# Fitting a minibinder to an HPt domain-containing protein

This site on an HPt domain-containing protein from Bacteroidota mixes charged groups, histidines and greasy side chains across helices and loops. A binder must cover the nonpolar patches while compensating polar groups for the water they lose. No binder here has been made or tested; structures and outcomes alike are computed.

Target sequence: MLTETLKKLFNRDLSKLKSEIEAYQKEENLWRIDHGIANPAGNLCLHLVGNLNTYIGAVLGGTDYIRNRELEFSLKDIPKQELINMIEATINVVSKTLDQVSQEQMDNEYPIMVLEEKTTTEFFLVHLSTHLAYHLGQINYHRRLLDK

Starting 94-residue binder: MARKFTKKEKEEVLKALSSVLYVVKLEKEDEELWEVLKKKAKELQKEFVEEKIKKLEKKEGSFEEKKNVLENLYDEYQDDILYNARQEAKEEVK

Computed backbone of the complex, before any changes:
Amino acid sequence: MLTETLKKLFNRDLSKLKSEIEAYQKEENLWRIDHGIANPAGNLCLHLVGNLNTYIGAVLGGTDYIRNRELEFSLKDIPKQELINMIEATINVVSKTLDQVSQEQMDNEYPIMVLEEKTTTEFFLVHLSTHLAYHLGQINYHRRLLDK
Amino acid sequence: MARKFTKKEKEEVLKALSSVLYVVKLEKEDEELWEVLKKKAKELQKEFVEEKIKKLEKKEGSFEEKKNVLENLYDEYQDDILYNARQEAKEEVK
């Protein structure tokens, strides 16, 4: 039951992320930084892709994804279509993985410690959904302010 | 068993976190502000890391697990560290 709710939320918000990236009229603005912004939308997108492919895809789903956190924040000028392709792949990985997560897995401890304390898989998946929404909000504001 | 980080472990964590501390020079920032900003960002990062290490030393878990926690926490607070560093740098160069 909760896994079906989480699938819907991840699909909704990752689809919205795709739409936000698509909506940039000037592709270079994905990487633009201005007053008070630490990370532009392009890097936040790479971060979300790496985050979800690691903690859902690899840890729970057994994919071969290998994260490079440094590159999530240091890469620049990735083509918009490449970002969109990464988001689409991430949607598929998340949906496929959550189809396979049992209620027993949800109730058990998440396999690795990521937050300051160990959590259930259920709690951690909810955390990942809120983390996605948080950065999605940052990306929406980035586009509205800087895609000029 | 809970234990203190060794000196080498602390150095390893700080090195790993500094490799992802991406500070971008804004178009309107001059070289003096930029140099102060970089220094402030490293100082604030170090303070953040040392505070969190003290908390993690009290918990069970391997060094590698605790390093992963620190890297994940930093990813979530990086904006605040860089914002605060920029404000402090602006005050210093006034």

Each mutant is built from the running best and compared with it. Target residues are always marked as such; all others belong to the binder.

## 1. Val20→Ser, Leu26→Glu, Gln78→Lys

Val20, in helix 1, rests against target Arg69 and Glu70, and loop residue Leu26 against target Ile33 and Asp34. Gln78, in helix 3, grazes target Asn39 and Phe73. Is this mutant predicted to bind worse than the starting design?

Prediction: No, better, and it becomes the running best. Lys78 lies against target Phe73, Ser20 makes only glancing contact, and Glu26 has no steady partner. Elsewhere, Asn68 gains a hydrogen bond to target Arg69. The new contacts may help, but no mutation can be credited alone.

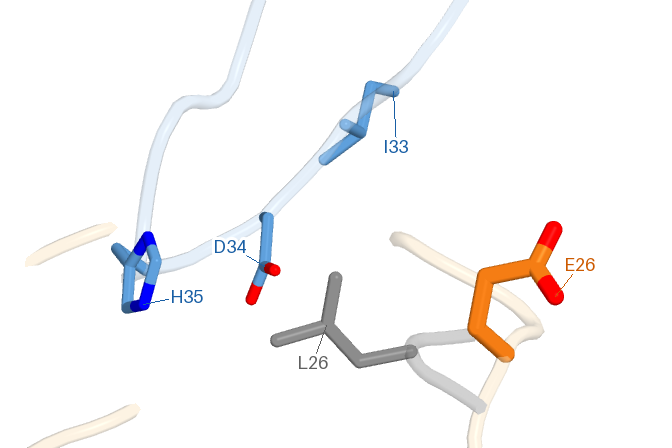
Leu26→Glu, with the old side chain gray, the new one orange, and target Ile33, Asp34 and His35 blue. Dashes in these pictures mark polar contacts in a single prediction; only those that persist from model to model count as bonds in the text.

## 2. Arg86→Leu

Arg86, in helix 3, has no lasting target contact. In the model, does leucine tighten or loosen the complex?

Prediction: It loosens it, so Arg86 stays. Leu86 meets target His35, but Asn68 and Glu71 lose their polar links to target Arg69. Those distant losses may outweigh the added packing.

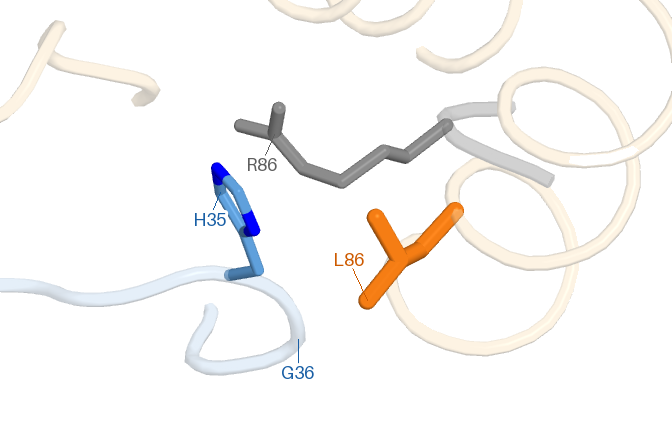
Arg86→Leu beside target His35 and Gly36.

## 3. Asp79→Ser, Leu82→Phe, Arg86→Lys

Along helix 3, Asp79 brushes target Ala38, Asn39 and Gln138, Leu82 sits on target Ala38, and Arg86 has no steady partner. Could these mutations weaken the modelled interaction?

Prediction: Yes, they likely weaken it, and are dropped. Phe82 lies on target Gly36, while Ser79 and Lys86 make only faint contact. Despite gains elsewhere, Asp75 loses its salt bridge to target Arg67 and Glu76 its hydrogen bond to target His47, possibly explaining the decline.

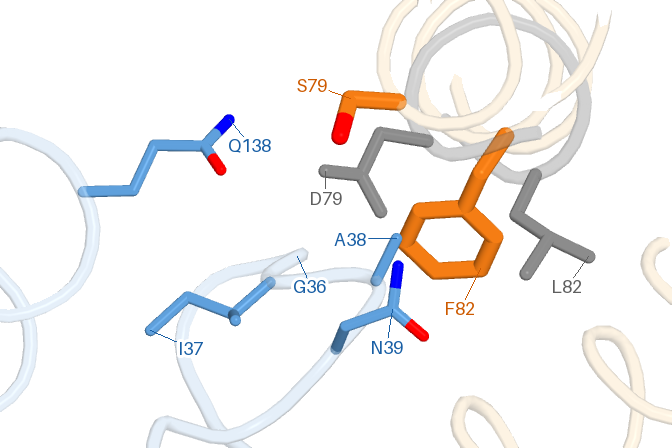
Asp79→Ser and Leu82→Phe with target Gly36 through Asn39 and Gln138.

## 4. Val24→Lys

Loop residue Val24 leans on target Ile33. Is the lysine mutant expected to bind worse than the running best?

Prediction: No, better, and Lys24 is carried forward. It keeps the old contact, reaches target Pro40 and hydrogen-bonds to the backbone of target Phe73. Lysine probably suits this spot because its long hydrocarbon stem provides packing while its amine reaches a carbonyl.

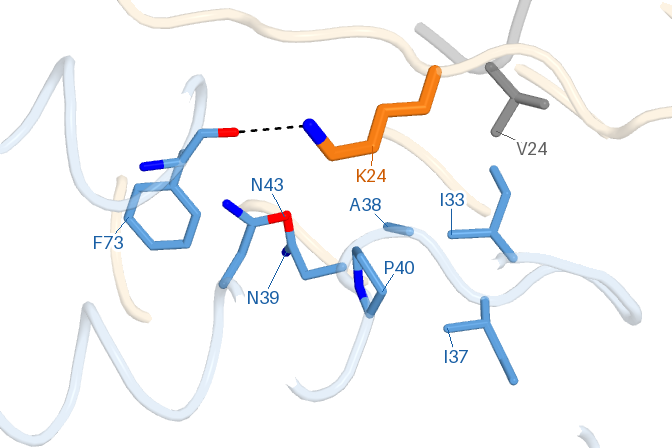
Val24→Lys among target residues including Ile33, Pro40 and Phe73.

## 5. Lys59→Arg, Asn68→Glu, Glu71→Tyr

Loop residue Lys59 and helix 3 residue Asn68 hydrogen-bond to the target backbone at Glu116 and Met113, respectively. Glu71 forms a salt bridge with target Arg69. Do these mutations tighten or loosen the computed complex?

Prediction: They loosen it greatly, and are discarded. Arg59 keeps the backbone bond, and Glu68 hydrogen-bonds to target Tyr55. Tyr71 touches target Arg69 but cannot balance its charge, and Asp75 loses its bridge to target Arg67. Lost charge pairing is a plausible cause.

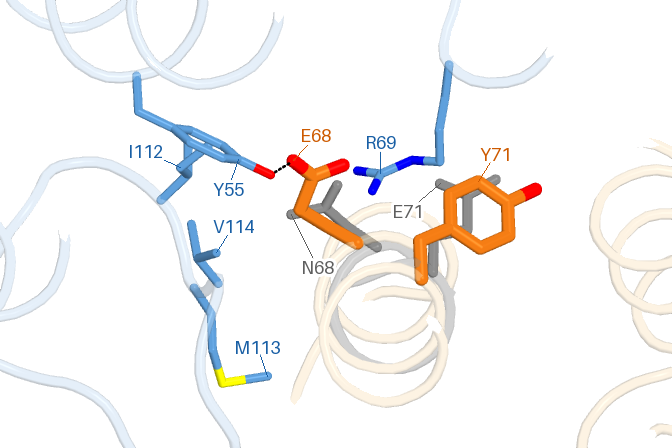
Asn68→Glu and Glu71→Tyr near target Tyr55, Arg69, Met113 and Val114.

## 6. Ala16→Leu, Asn68→Glu, Tyr77→Thr

Ala16 in helix 1 and Tyr77 in helix 3 lack steady target contacts; Asn68 bonds to the backbone of target Met113. Could this combination weaken the modelled interaction?

Prediction: Unlikely; it should strengthen it, and all three mutations enter the running best. Glu68 hydrogen-bonds to target Tyr55, pairs with target Arg69 and rests on target Val114. Leu16 and Thr77 remain out of steady contact. Glu68, here with Glu71 intact, seems the likeliest contributor, though its effect is not isolated.

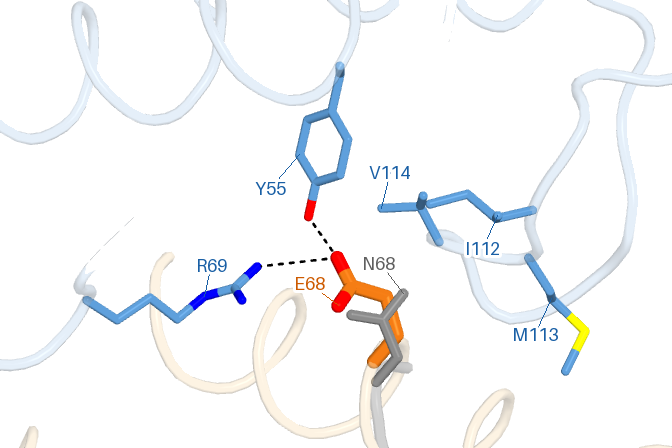
Asn68→Glu near target Tyr55, Arg69, Met113 and Val114.

## 7. Ser19→Asn, Glu71→Asp, Glu76→Phe

Ser19, in helix 1, grazes target Glu70. In helix 3, Glu71 pairs with target Arg69, and Glu76 hydrogen-bonds to target His47, His131 and His135. Is this mutant predicted to bind worse than the running best?

Prediction: Yes, far worse, and it is set aside. Asn19 and Asp71 keep the old contacts. Phe76 lies against target His127 and His131 but cannot replace the carboxylate's hydrogen bonds, a probable cost. Glu68 and Asp75 also lose salt bridges.

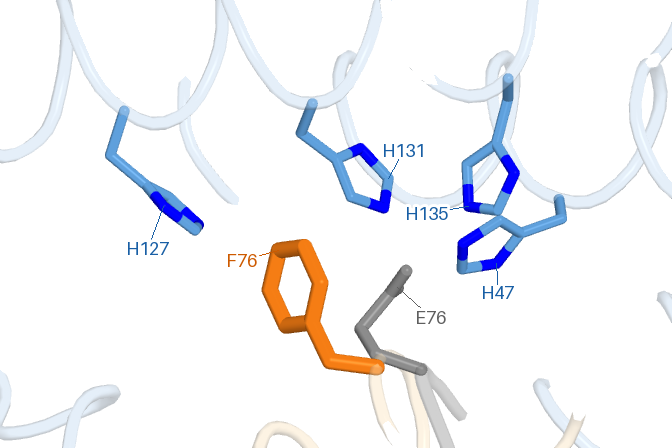
Glu76→Phe among target His47, His127, His131 and His135.

## 8. Glu68→Ser, Glu71→Trp, Tyr83→Thr

Both glutamates pair with target Arg69, and Glu68 also meets target Tyr55 and Val114. Farther along helix 3, Tyr83 covers target Gly36. In the model, does the complex tighten or loosen?

Prediction: It loosens sharply, and the running best stands. The mutant cannot be placed reliably, so its contacts are unknown. Removing both acids beside target Arg69 may be responsible.

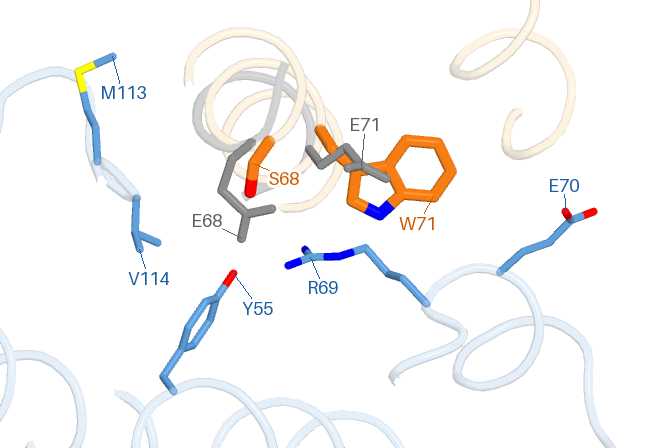
Glu68→Ser and Glu71→Trp with target Tyr55, Arg69, Glu70 and Val114.

## 9. Glu26→Asp, Val69→Glu, Asp79→Ser

Glu26 now touches target Ile33 and the like-charged Asp34, and bonds to the backbone of target Gly36. In helix 3, Val69 nestles against target Met113 through Glu116, and Asp79 hydrogen-bonds to target Gln138. Could these mutations weaken the computed interaction?

Prediction: Yes, they likely weaken it severely, and none is kept. No dependable arrangement emerges. One suspect is Glu69, which would bring negative charge against a largely greasy loop that already carries an acid.

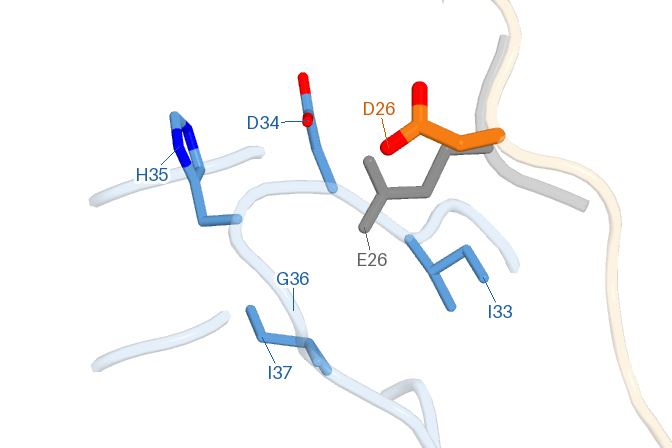
Glu26→Asp, overlaid on the earlier design's pose, beside target Ile33 through Ile37.

## 10. Glu26→Asn, Val69→Asp, Glu76→His

Glu26 contacts target Ile33, Asp34 and Gly36, Val69 the target's Met113 loop, and Glu76 the target's histidine cluster. Is this mutant expected to bind worse than the running best?

Prediction: Yes, much worse, and it is dropped. Its position on the target is uncertain. An acid again replaces Val69, although losing the Glu76 carboxylate could matter as much.

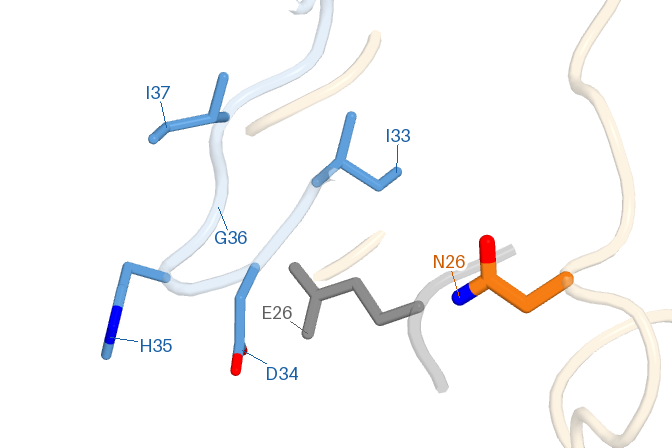
Glu26→Asn, superimposed on the earlier design's pose, with target Ile33 through Ile37.

## 11. Glu65→Ala

Glu65, in helix 3, lies against target Met113 and forms a salt bridge with target Lys118. Does alanine tighten or loosen the modelled complex?

Prediction: It loosens it greatly, so Glu65 stays. Ala65 scarcely reaches target Met113, and the salt bridge is gone. This lone mutation isolates the position's importance, which probably rests on both reach and negative charge.

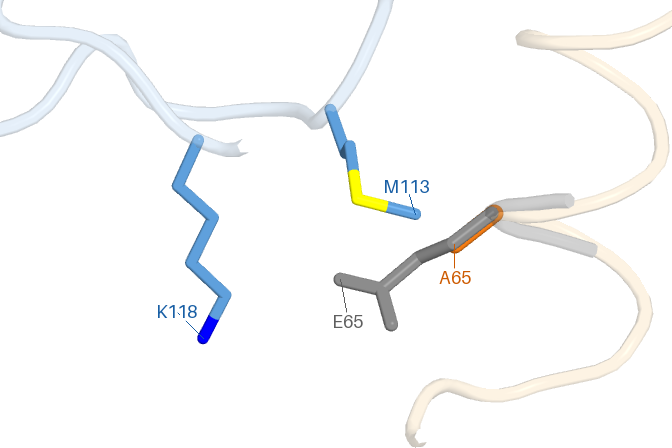
Glu65→Ala beside target Met113 and Lys118.

## 12. Lys59→Gly, Asp75→Tyr, Asp79→Ser

Lys59 bonds to the backbone of target Glu116, and Asp79 to target Gln138. Asp75, in helix 3, pairs with target Arg67 and Arg69 and touches target His47 and Phe73. Could these changes weaken the predicted interaction?

Prediction: Yes, likely by a large margin, and they are discarded. Tyr75 rests on target Arg69 and Phe73 without salt bridges, while Gly59 and Ser79 lack the former hydrogen bonds. New contacts from Lys24 and Lys55 apparently cannot compensate.

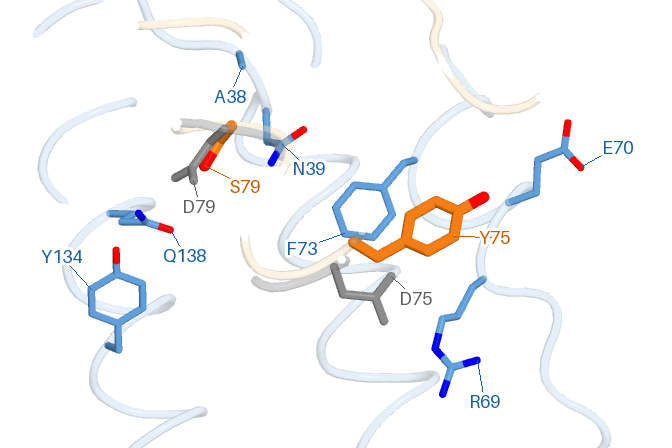
Asp75→Tyr and Asp79→Ser near target Ala38, Asn39, Arg69, Phe73 and Gln138.

## 13. Glu26→Pro, Glu60→Leu, Arg86→Met

Glu26 bonds to the backbone of target Gly36. Loop residue Glu60 skims target Met113, and Arg86 now skims target Ile33. Is this mutant computed to bind worse than the running best?

Prediction: Yes, far worse, and it is not kept. Met86 meets target His35, Leu60 has no steady partner, and Pro26 only brushes the target. Lys24 also leaves target Pro40. Proline cannot supply the lost hydrogen bond and may reshape the binder's loop.

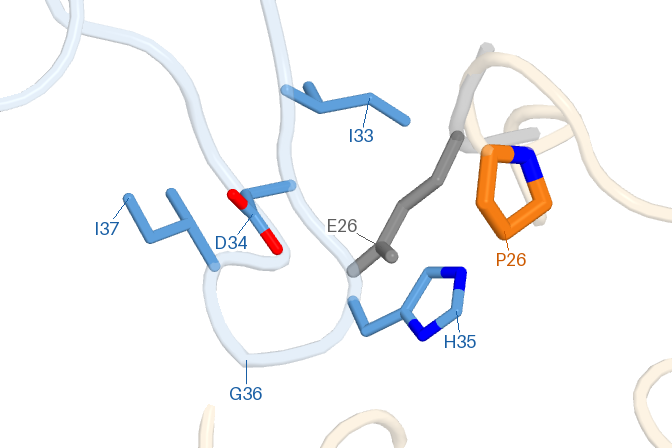
Glu26→Pro alongside target Ile33 through Ile37.

## 14. Tyr22→Phe, Glu26→Asp, Glu76→Leu

Loop residue Tyr22 sits on target Ser74, Glu26 contacts the target's Ile33 loop, and Glu76 bonds to the target histidines. In the model, do these mutations tighten or loosen the complex?

Prediction: They loosen it markedly, and are dropped. The binder shifts, with Phe22 on target Ile33 and Asp26 bonded to the backbone of target His35 and Gly36. Leu76 only grazes histidines, and Lys24 loses its backbone bond. Those losses may be decisive, but the shift obscures individual effects.

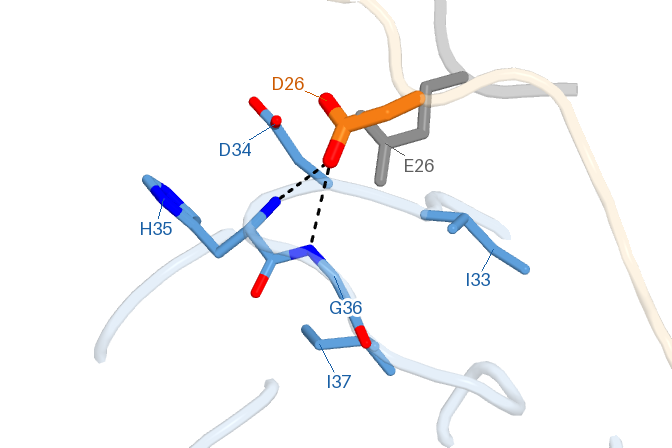
Glu26→Asp alongside target Ile33 through Ile37.

## 15. Glu35→Lys, Val69→Glu, Glu71→Met

Glu35, in helix 2, has no steady target contact. Val69 fits against the target's Met113 loop, and Glu71 pairs with target Arg69. Could this set weaken the modelled interaction?

Prediction: Yes, it likely weakens it greatly, leaving the running best unchanged. No trustworthy placement results. Charging a nonpolar contact while removing a salt bridge is a plausible explanation.

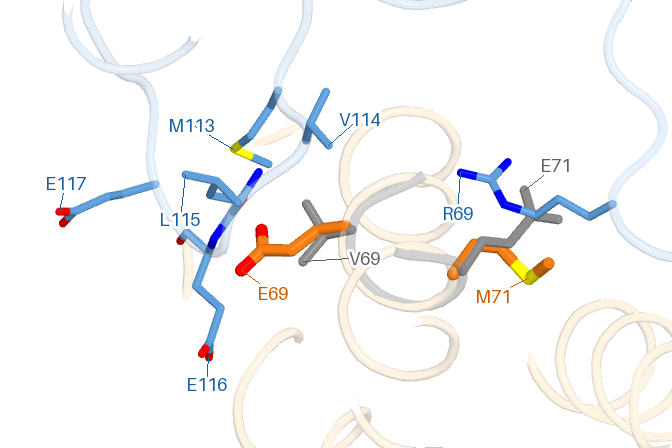
Val69→Glu and Glu71→Met, overlaid on the earlier design's pose, with target Arg69 and Met113 through Glu117.

## 16. Lys25→Gln, Lys59→Tyr, Lys78→Tyr

Loop residue Lys25 brushes target Ile33, Lys59 bonds to the backbone of target Glu116, and Lys78 lies on target Phe73. Is this mutant predicted to bind worse than the running best?

Prediction: Yes, much worse, so the lysines stay. Gln25 keeps the faint contact, Tyr59 loses the backbone bond, and Tyr78 meets target Asn39 instead. Tyr83 also leaves target Gly36. Rigid rings may fit these spots less well than flexible chains.

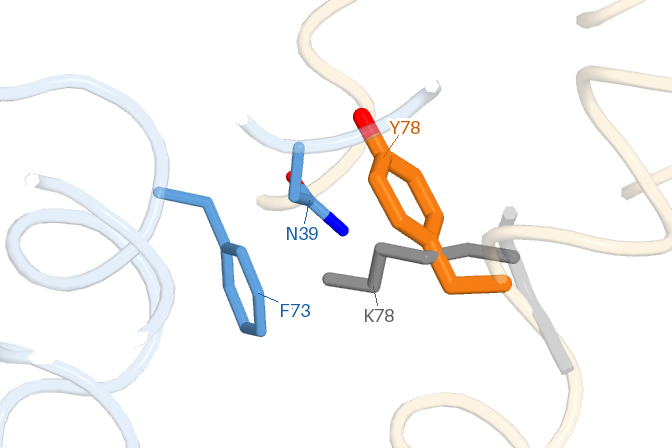
Lys78→Tyr with target Asn39 and Phe73.

## 17. Lys25→Arg, Glu27→Gln, Asp79→Asn

Lys25 grazes target Ile33, loop residue Glu27 forms a salt bridge with target Arg32, and Asp79 bonds to target Gln138. Does the computed complex tighten or loosen?

Prediction: It loosens, and the mutations are dropped. Arg25 still makes glancing contact, Gln27 loses the bridge, and Asn79 switches to the backbone of target Ala38 and Asn39. The new hydrogen bonds may not repay the lost charge pair.

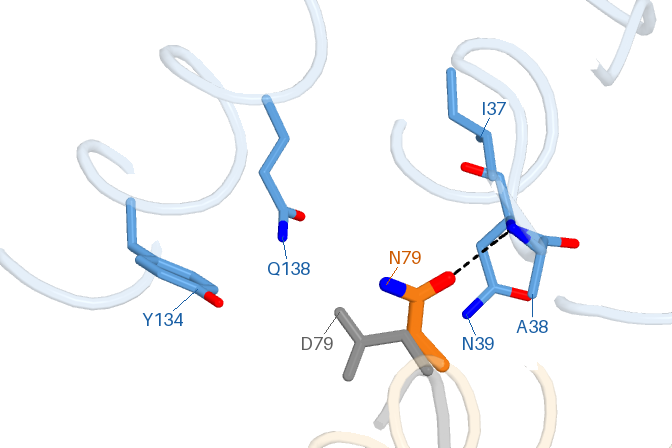
Asp79→Asn near target Ala38, Asn39 and Gln138.

## What the predictions favor

The overall best is mutant 6, predicted to bind far better than the start. It carries Ala16→Leu, Val20→Ser, Val24→Lys, Leu26→Glu, Asn68→Glu, Tyr77→Thr and Gln78→Lys.

Final sequence: MARKFTKKEKEEVLKLLSSSLYVKKEEKEDEELWEVLKKKAKELQKEFVEEKIKKLEKKEGSFEEKKEVLENLYDETKDDILYNARQEAKEEVK

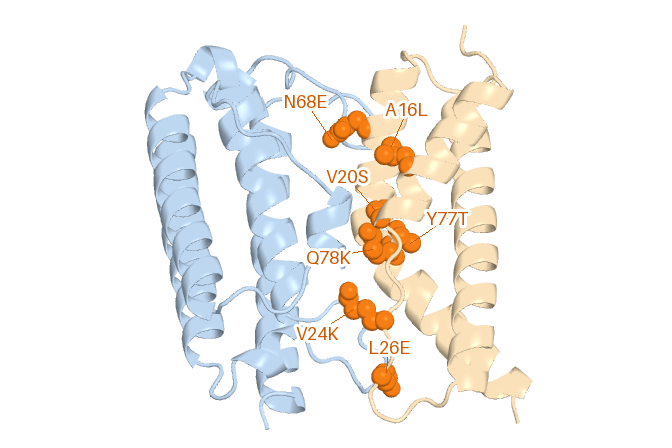
The final complex, with the target pale blue, the binder pale orange, and side chains that differ from the start as orange spheres.

The predictions favor an acidic face on helix 3. Glu65 pairs with target Lys118; Glu68, Glu71 and Asp75 gather around target Arg69; Glu76 bonds to the target histidines; and Asp79 reaches target Gln138. Among these acids, nonpolar Val69 fits the target's Met113 loop and Lys78 lies on target Phe73.

In the binder's loops, the favored side chains are long and polar: Lys24, Glu26 and Lys59 reach the target backbone, while Glu27 pairs with target Arg32.

Single mutations support Lys24, Glu65 and, with a less obvious mechanism, Arg86; the other preferences are inferred from combinations. The predictions argue against removing or shortening the interface acids, placing an acid at binder position 69, or trading salt bridges and hydrogen bonds for hydrophobic bulk.